Reading a nanobody interface with cellulose synthase

The starting design is a nanobody that sits against strands of a gammaproteobacterial cellulose synthase, touching it mainly through CDR2 and CDR3. All structures and binding effects here are computed predictions, so experiments might show something different.

Target sequence: MATGATLYVFRIDLADQDRNLYGSHSLKVARHPSETAERMVARVLAWCLHADEQLSFGKGLSNPEEADLWLHDDGGDVVHWIEVGEPEPERLKKAARQGRKVSVLGYLRSQPVWWQKQGAAIRQLKDVTVQQVPWEVIQQLASDLPRQVSWQVMISEGMFYITQADGETIECPIETLHD

Starting nanobody: QVQLVESGGGLVQAGGSLRLSCAVSGRTFSDYSMGWFRQAPGKEREFVAGIFAIFGTTYVADSAKGRFTISRDNAKNSVYLQMDSLKPEDTALYYCAANDVTRGYSFFGGSPIDYWGQGTQVTVSS

The predicted pose of the binder on its target:
């Protein structure tokens, strides 16, 4: 039982011009008490970046057998494994088994230190992509987040453009560290 | 569980205007992305215009850009297609379409359409 999780609803108009993918979505996102609002926002941005009809959120933060987000094929096999944050190389190595595509979305202020320490090992892995978004933007998006959130998200030329319900648009660069 | 009823089709001269309406019955209209598609004889159904559910941003196919405008009226549970500067090649059966934002992916990336109307004929004469 996911006891104590708070349910957030993200209602998103997504225009991904880099993939020609356009749609309106209502995402129900469970936030465990140990999860920061910033991490939950990062999970939602990763969803937007990799949006697919069969993309789903993982069940919890502490399950080593679950991705933060993952895509299953029709046979139930995981074909895309997505992590947010600063995963250890060993976790990414296990996730990439069987030719799976693996993506990491970094969002923490500690990203440069993590990449300096772990980057060489991660670069040795096949089929792993590492990207990051600025911590300050994540902090801004996560500030005073209501239970029901409406965003317009445009993705164009490696940039998020996120318009909030009050009409304010926030630009969020997506930096590729390794592909 | 959701019905879409188009109206406003008809015969019009080239250069003229026509306004299509689609009345949406059923549950929460604000949870739907709405769009218009058309099918000319012997051709595949093609996207014409769409309106997002949350912010109401619109997208219009290149063949209709600058001539067609999609809008919605949540108070009347309706979506409209204003068609100006009509050309004979706009002759087609026009379908209203809706996708429920809670059921996954929507229109423009090749996802299935949840609901179709029965269509309304537009004929543009020279």
């Amino acid at each position: 039982m996911a006891t104590g999780a708070t349910l957030y609803v993200f209602r998103i108009d997504l225009a991904d011009q880099d993939r020609n993918l356009y749609g309106s979505h209502s995402l129900k996102v469970a936030r465990h008490p140990s999860e920061t609002a910033e991490r939950m926002v990062a999970r939602v941005l990763a969803w937007c970046l990799h949006a697919d009809e069969q993309l789903s959120f993982g069940k919890g933060l502490s399950n080593p057998e679950e991705a933060d987000l993952w895509l299953h094929d029709d046979g139930g096999d995981v074909v895309h494994w997505i992590e947010v944050g600063e995963p250890e190389p060993e976790r990414l190595k296990k996730a990439a088994r069987q030719g799976r595509k693996v993506s990491v979305l970094g969002y923490l202020r500690s990203q440069p230190v993590w990449w300096q320490k772990q980057g060489a090992a991660i670069r040795q892995l096949k089929d792993v992509t590492v990207q990051q978004v600025p911590w300050e933007v994540i902090q801004q998006l996560a500030s005073d987040l209501p239970r029901q959130v409406s965003w317009q998200v445009m993705i164009s030329e490696g940039m998020f453009y996120i318009t909030q319900a009050d009409g304010e648009t926030i630009e969020c660069p997506i930096e590729t560290l390794h592909d | 569980q959701v019905q879409l009823v188009e109206s406003g089709g008809g015969l019009v001269q080239a250069g003229g205007s026509l306004r299509l309406s689609c009345a949406v019955s059923g549950r929460t209209f604000s949870d739907y992305s709405m769009g218009w598609f058309r099918q000319a004889p012997g051709k595949e159904r093609e996207f014409v215009a769409g309106i997002f559910a949350i912010f109401g941003t619109t997208y219009v196919a290149d063949s209709a850009k600058g001539r067609f405008t999609i809008s919605r009226d949540n108070a009347k549970n309706s979506v409209y297609l204003q068609m100006d500067s009509l050309k004979p090649e706009d002759t087609a059966l026009y379908y209203c379409a809706a996708n429920d934002v809670t059921r996954g992916y929507s229109f423009f990336g090749g996802s299935p359409i949840d609901y179709w109307g029965q269509g309304t004929q537009v004929t543009v004469s020279s």

Numbering is sequential along each chain, with no antibody scheme. The binder's CDR2 lies over target Asp13 and reaches Gln152, while CDR3 follows target Tyr22 to Ser26 and meets the loop around Glu53. Each variant is built on and compared with the template, the best design so far.

Binder Phe55 rests against target Asp13, Trp151 and their neighbours, and binder Ser106 hydrogen-bonds to the backbone of target Tyr22. Do Phe55Met and Ser106Ile bring stronger binding? No, predicted binding weakens greatly, and the nanobody has no reliable placement. Losing either the aromatic ring or the hydroxyl could be responsible.

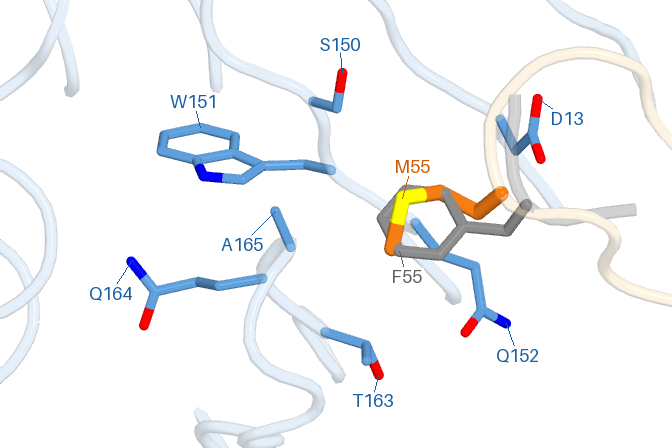
Phe55Met beside target Asp13 and Trp151, with the old side chain gray, the new one orange and target residues blue. Only one of the repeated predictions is pictured each time, with dashes for its possible hydrogen bonds; the text follows the consensus of the predictions, so the two can differ.

Binder Val101 lies against target Ser24 and His25, and binder Phe108 against target Tyr22. What is the impact of Val101Ser with Phe108Met? Computed binding strength drops sharply, leaving the pose uncertain. Both replacements plausibly give up useful nonpolar packing.

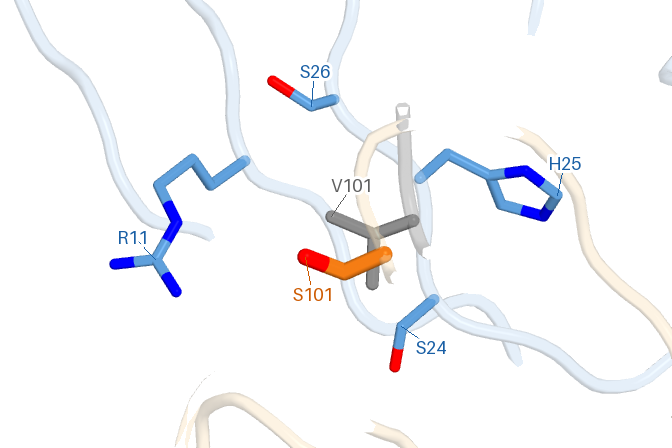
Val101Ser beside target Ser24, His25 and Ser26.

Binder Ile54 touches target Arg11 and Asp13 and, like Phe55, hydrogen-bonds through its backbone to that aspartate. With Ile54Asp and Phe55Gln, is binding increased, decreased or unchanged? Greatly decreased, in the prediction, with no trustworthy pose. Two hydrophobic side chains are gone, and the new carboxylate may repel Asp13.

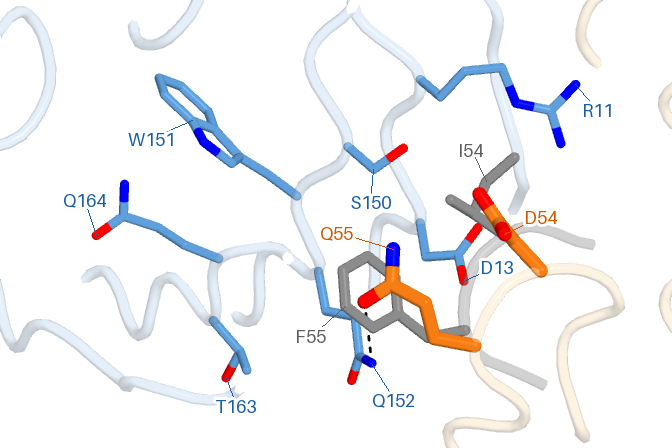
Ile54Asp and Phe55Gln beside target Arg11, Asp13 and Trp151.

Binder Thr57 hydrogen-bonds to target Gln152. What happens if we go with Thr57Tyr? Predicted binding improves, and this variant becomes the template. Tyr57 packs against Gln152 in place of the hydrogen bond, and binder Phe52 gains contact with target Ala15. A broad ring probably covers the glutamine better than a short threonine can.

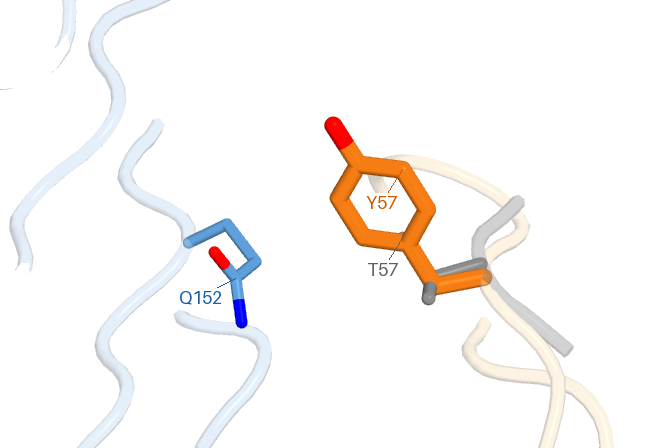
Thr57Tyr beside target Gln152.

Besides its packing, binder Val101 pairs backbone to backbone with target Ser26, while binder Pro112 only grazes target Glu53. Would Val101Ile with Pro112His mature affinity? Yes, predicted affinity rises, and both are carried forward. Ile101 keeps the backbone bond and extends its packing to Ser26, His112 settles against Glu53, and binder Ile54 now touches target Ile12. Fuller coverage may explain the gain, though neither replacement is tested alone.

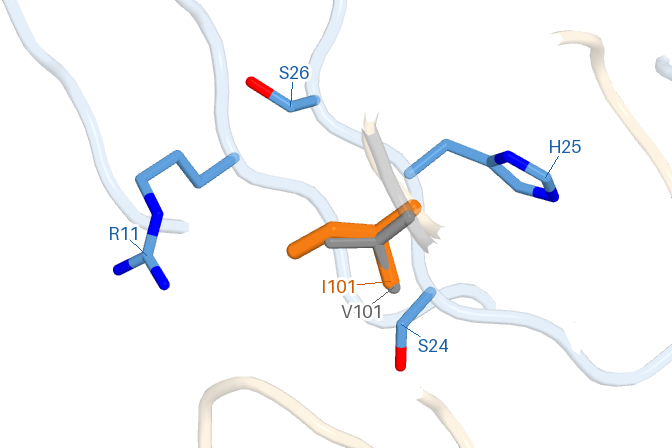
Val101Ile beside target Ser24, His25 and Ser26.

In this template, binder Ile54 spans target Arg11 to Asp13, and binder Tyr105 nestles among target His25, Leu27, Trp47, Glu53 and Leu55. Do Ile54Lys and Tyr105Met strengthen binding? No, modelled binding is far weaker, and no dependable pose emerges. Lysine may sit poorly near Arg11, and methionine lacks a ring to fill that partly hydrophobic patch.

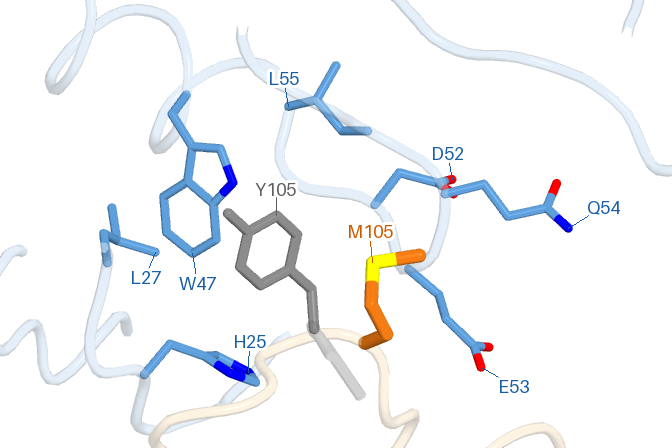
Tyr105Met, laid onto the template's pose, beside target His25, Leu27 and Trp47.

Binder Phe55 covers target Asp13, Ser150 to Gln152, Gln164 and Ala165, while binder Gly110 brushes target Leu21. How do Phe55Ile and Gly110His affect binding strength? It falls steeply in the prediction, and the placement is unclear. Hydrophobicity alone may not substitute for the flat ring, or histidine may crowd the glycine's site.

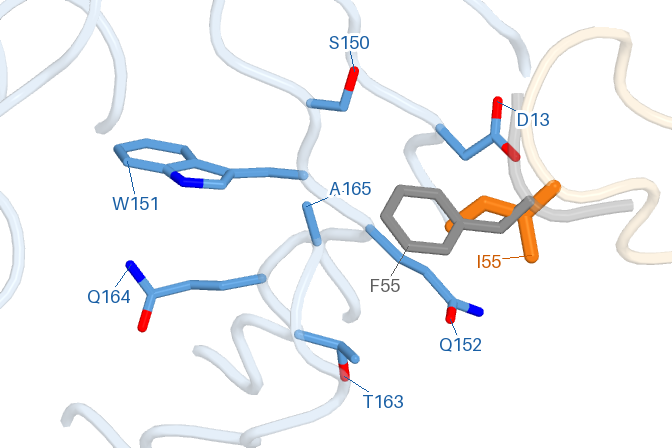
Phe55Ile beside target Asp13, Trp151 and Gln164.

Binder Ser33 now scarcely meets target Ser24, and binder His112 leans on target Glu53. Do Ser33Ala and His112Gly leave binding increased, decreased or unchanged? About unchanged, as computed, so the template stays. Ala33 remains peripheral, Gly112 hardly reaches Glu53, and binder Phe55 loses its packing against target Asp13. This suggests that neither replaced side chain is essential.

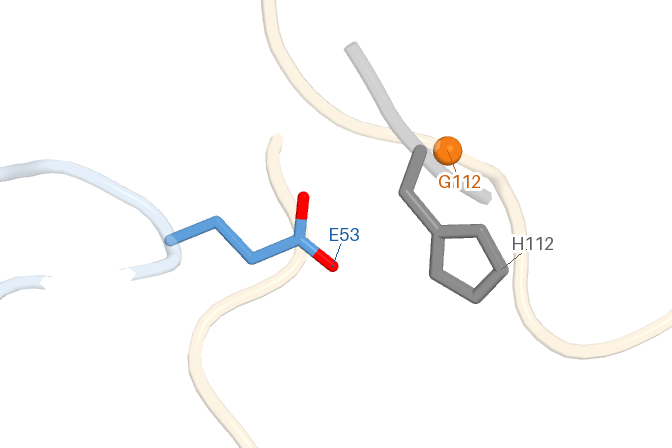
His112Gly beside target Glu53.

Binder Ile54 and Phe55 both hold target Asp13 through packing and backbone hydrogen bonds. What happens with Ile54Lys and Phe55Asn? Predicted binding gets much weaker, without a credible pose. Lysine could in principle pair with the aspartate, but that apparently cannot make up for losing two hydrophobic side chains.

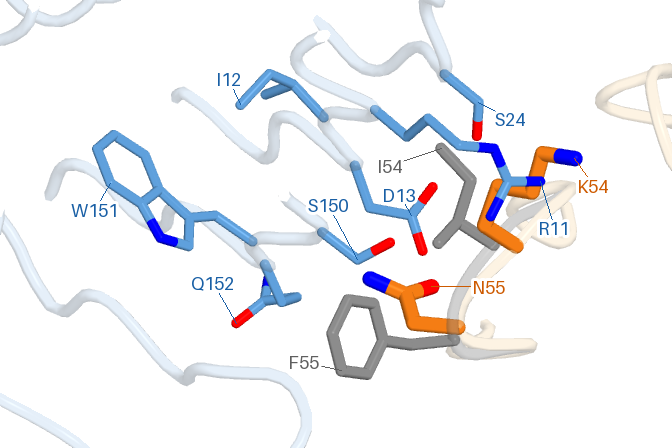
Ile54Lys and Phe55Asn, laid onto the template's pose, beside target Arg11, Asp13 and Trp151.

Binder Phe52 fits against target Asp13 to Ala15, Tyr22 and Gly23, and binder Gly110 skims target Leu21. Would Phe52Trp with Gly110Ala mature affinity? No, expected affinity erodes badly, and the pose is unresolved. Both replacements add bulk where there may be little room, and alanine also restricts the backbone more than glycine does.

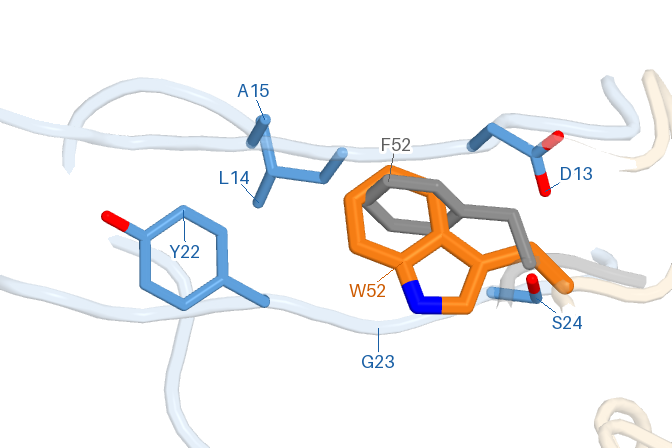
Phe52Trp beside target Asp13, Ala15 and Tyr22.

Binder Ile54 lies along target Arg11 to Asp13, and binder Tyr59 touches target Tyr22. Do Ile54Leu and Tyr59Arg give stronger binding? No, predicted binding weakens greatly. Both new residues keep the old contacts, although binder Tyr57 leaves target Gln152. Binder Asp31 even gains a salt bridge to target Arg11, and binder Ser33 a hydrogen bond to target Ser24, so added polar contacts need not signal a better design.

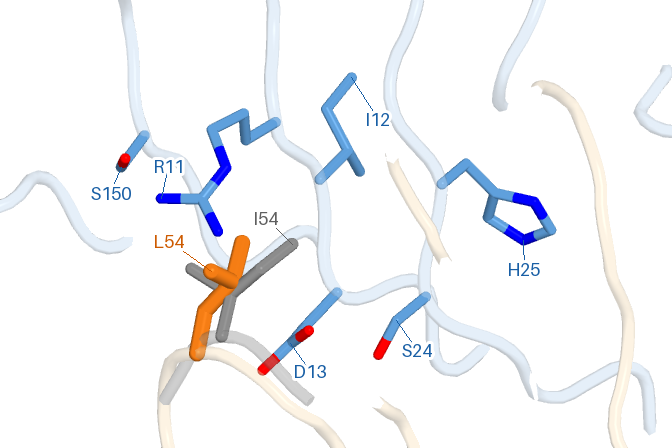
Ile54Leu beside target Arg11, Ile12 and Asp13.

What is the impact of Ile54Leu alone, against that same stretch of target? Computed binding strength again decreases sharply. Leucine keeps the packing partners and the backbone bond to target Asp13, so the contacts do not explain the loss. Isoleucine branches closer to the backbone, which may help shape this loop.

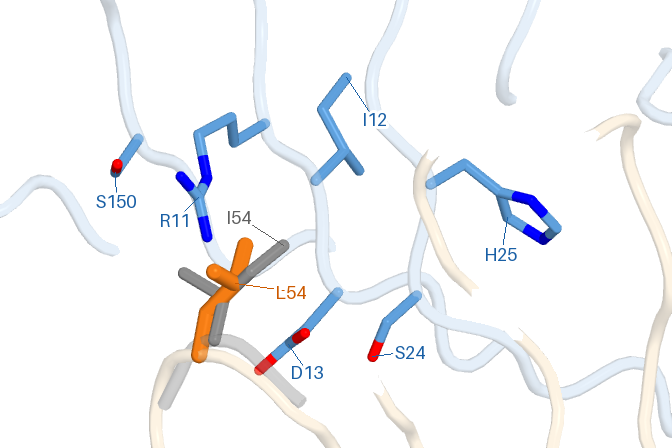
Ile54Leu alone, with target Arg11, Ile12, Asp13 and Ser24.

Binder Ile101 covers target Ser24 to Ser26, and binder Tyr105 occupies the patch around target Leu27 and Trp47. With Ile101Val and Tyr105Phe, is binding increased, decreased or unchanged? Decreased, according to the prediction. Val101 stops packing against Ser26 but adds a backbone bond to target His25, while Phe105 shifts toward target Leu14 and Leu21. CDR2 also loses contacts, including binder Ala53's bond to Ser24. The two small trims seem to unsettle both loops.

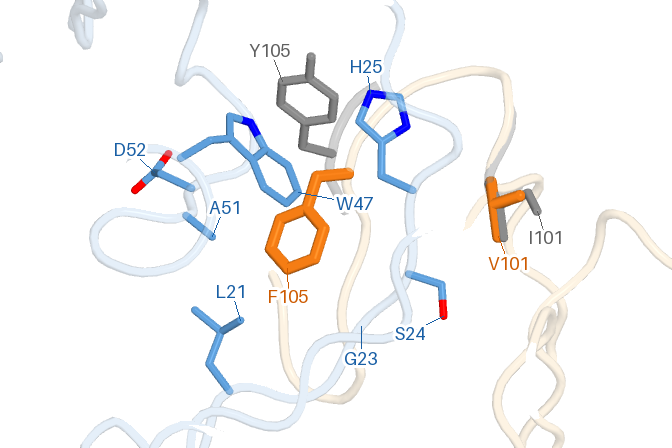
Ile101Val and Tyr105Phe beside target Leu21, His25 and Trp47.

Binder Tyr59 rests on target Tyr22, and binder Ile101 on the target strand around His25. What happens with Tyr59Trp and Ile101Lys? Modelled binding gets far weaker, and the nanobody cannot be placed reliably. Burying a charge at position 101 may be costly, though the larger ring could also interfere.

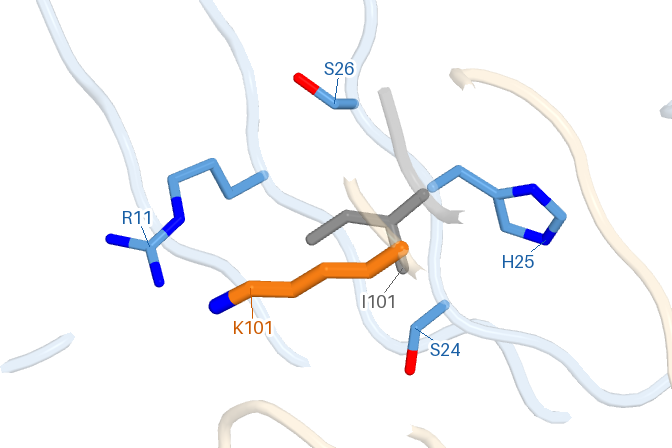
Ile101Lys beside target Arg11, Ser24 and His25.

Binder Ala53 bonds through its backbone to target Ser24, while binder Phe107 sits among target Leu14, Leu21 to Gly23, His25, Trp47 and Ala51. Would Ala53Tyr with Phe107Gln mature affinity? No, predicted affinity erodes severely, with no convincing pose. Glutamine probably suits this largely hydrophobic pocket poorly, and tyrosine may obstruct the close approach of CDR2.

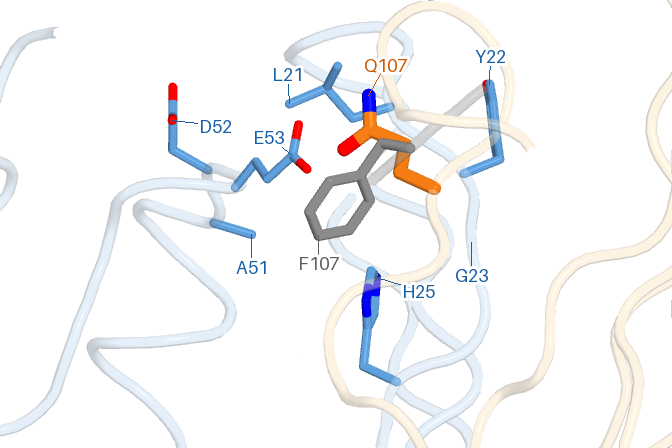
Phe107Gln beside target Leu21, Tyr22, His25 and Ala51.

Binder Thr102 lightly touches target Ser26, and binder Ser106 now bonds through its backbone to target His25. Do Thr102Asn and Ser106Asn bring stronger binding? Yes, stronger binding is predicted, and both are kept. The asparagines retain the old contacts, while binder His112 gains a hydrogen bond to target Glu53 and binder Phe55 loses its packing against target Asp13. The local contacts offer no explanation, but a subtle adjustment of CDR3 is possible.

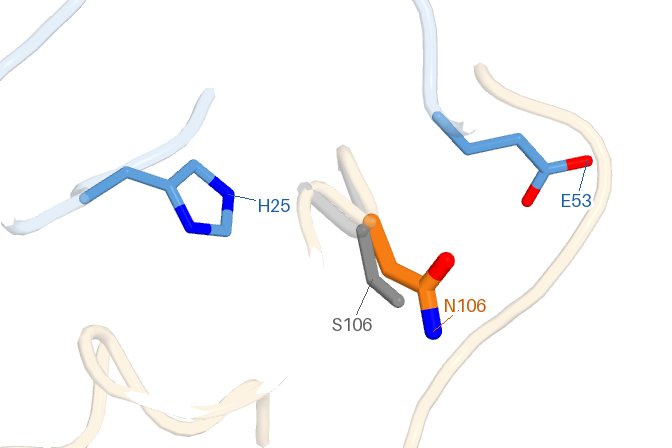
Ser106Asn beside target His25 and Glu53.

The best design overall carries Thr57Tyr, Val101Ile, Thr102Asn, Ser106Asn and Pro112His. It is predicted to bind far better than the start, with a confidently modelled interface.

Final nanobody: QVQLVESGGGLVQAGGSLRLSCAVSGRTFSDYSMGWFRQAPGKEREFVAGIFAIFGYTYVADSAKGRFTISRDNAKNSVYLQMDSLKPEDTALYYCAANDINRGYNFFGGSHIDYWGQGTQVTVSS

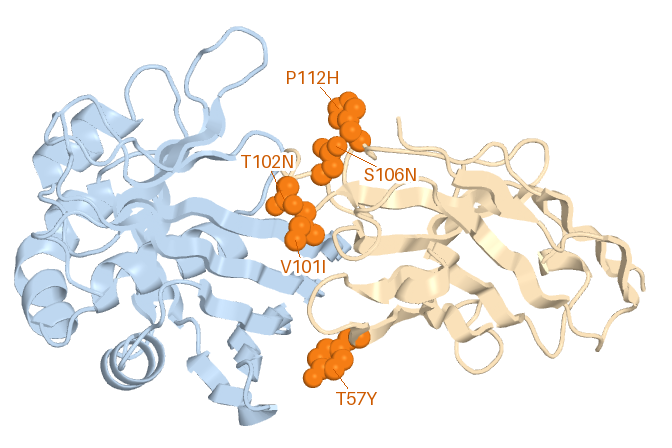
The final complex, with the target pale blue, the binder pale orange and side chains that differ from the start as orange spheres.

Against this target, the predictions favor backbone hydrogen bonds to target Asp13, Tyr22 and Ser24 to Ser26, surrounded by closely fitted hydrophobic side chains. In the binder's CDR2, that means aromatic Phe52 and Phe55, small Ala53, Tyr57 over target Gln152, and isoleucine at 54, where even leucine fares badly. Only positions 54 and 57 are tested singly, so the other preferences are inferred from pairs.

In the binder's CDR3, the predictions favor Ile101 along the target strand, Tyr105 and Phe107 around target Trp47, retention of Phe108, and asparagines together at 102 and 106. Binder positions 33 and 112 appear more forgiving. The changes to avoid are charged or polar replacements at the hydrophobic anchors, loss of their aromatic rings and, more tentatively, extra bulk at binder positions 52, 53, 59 and 110.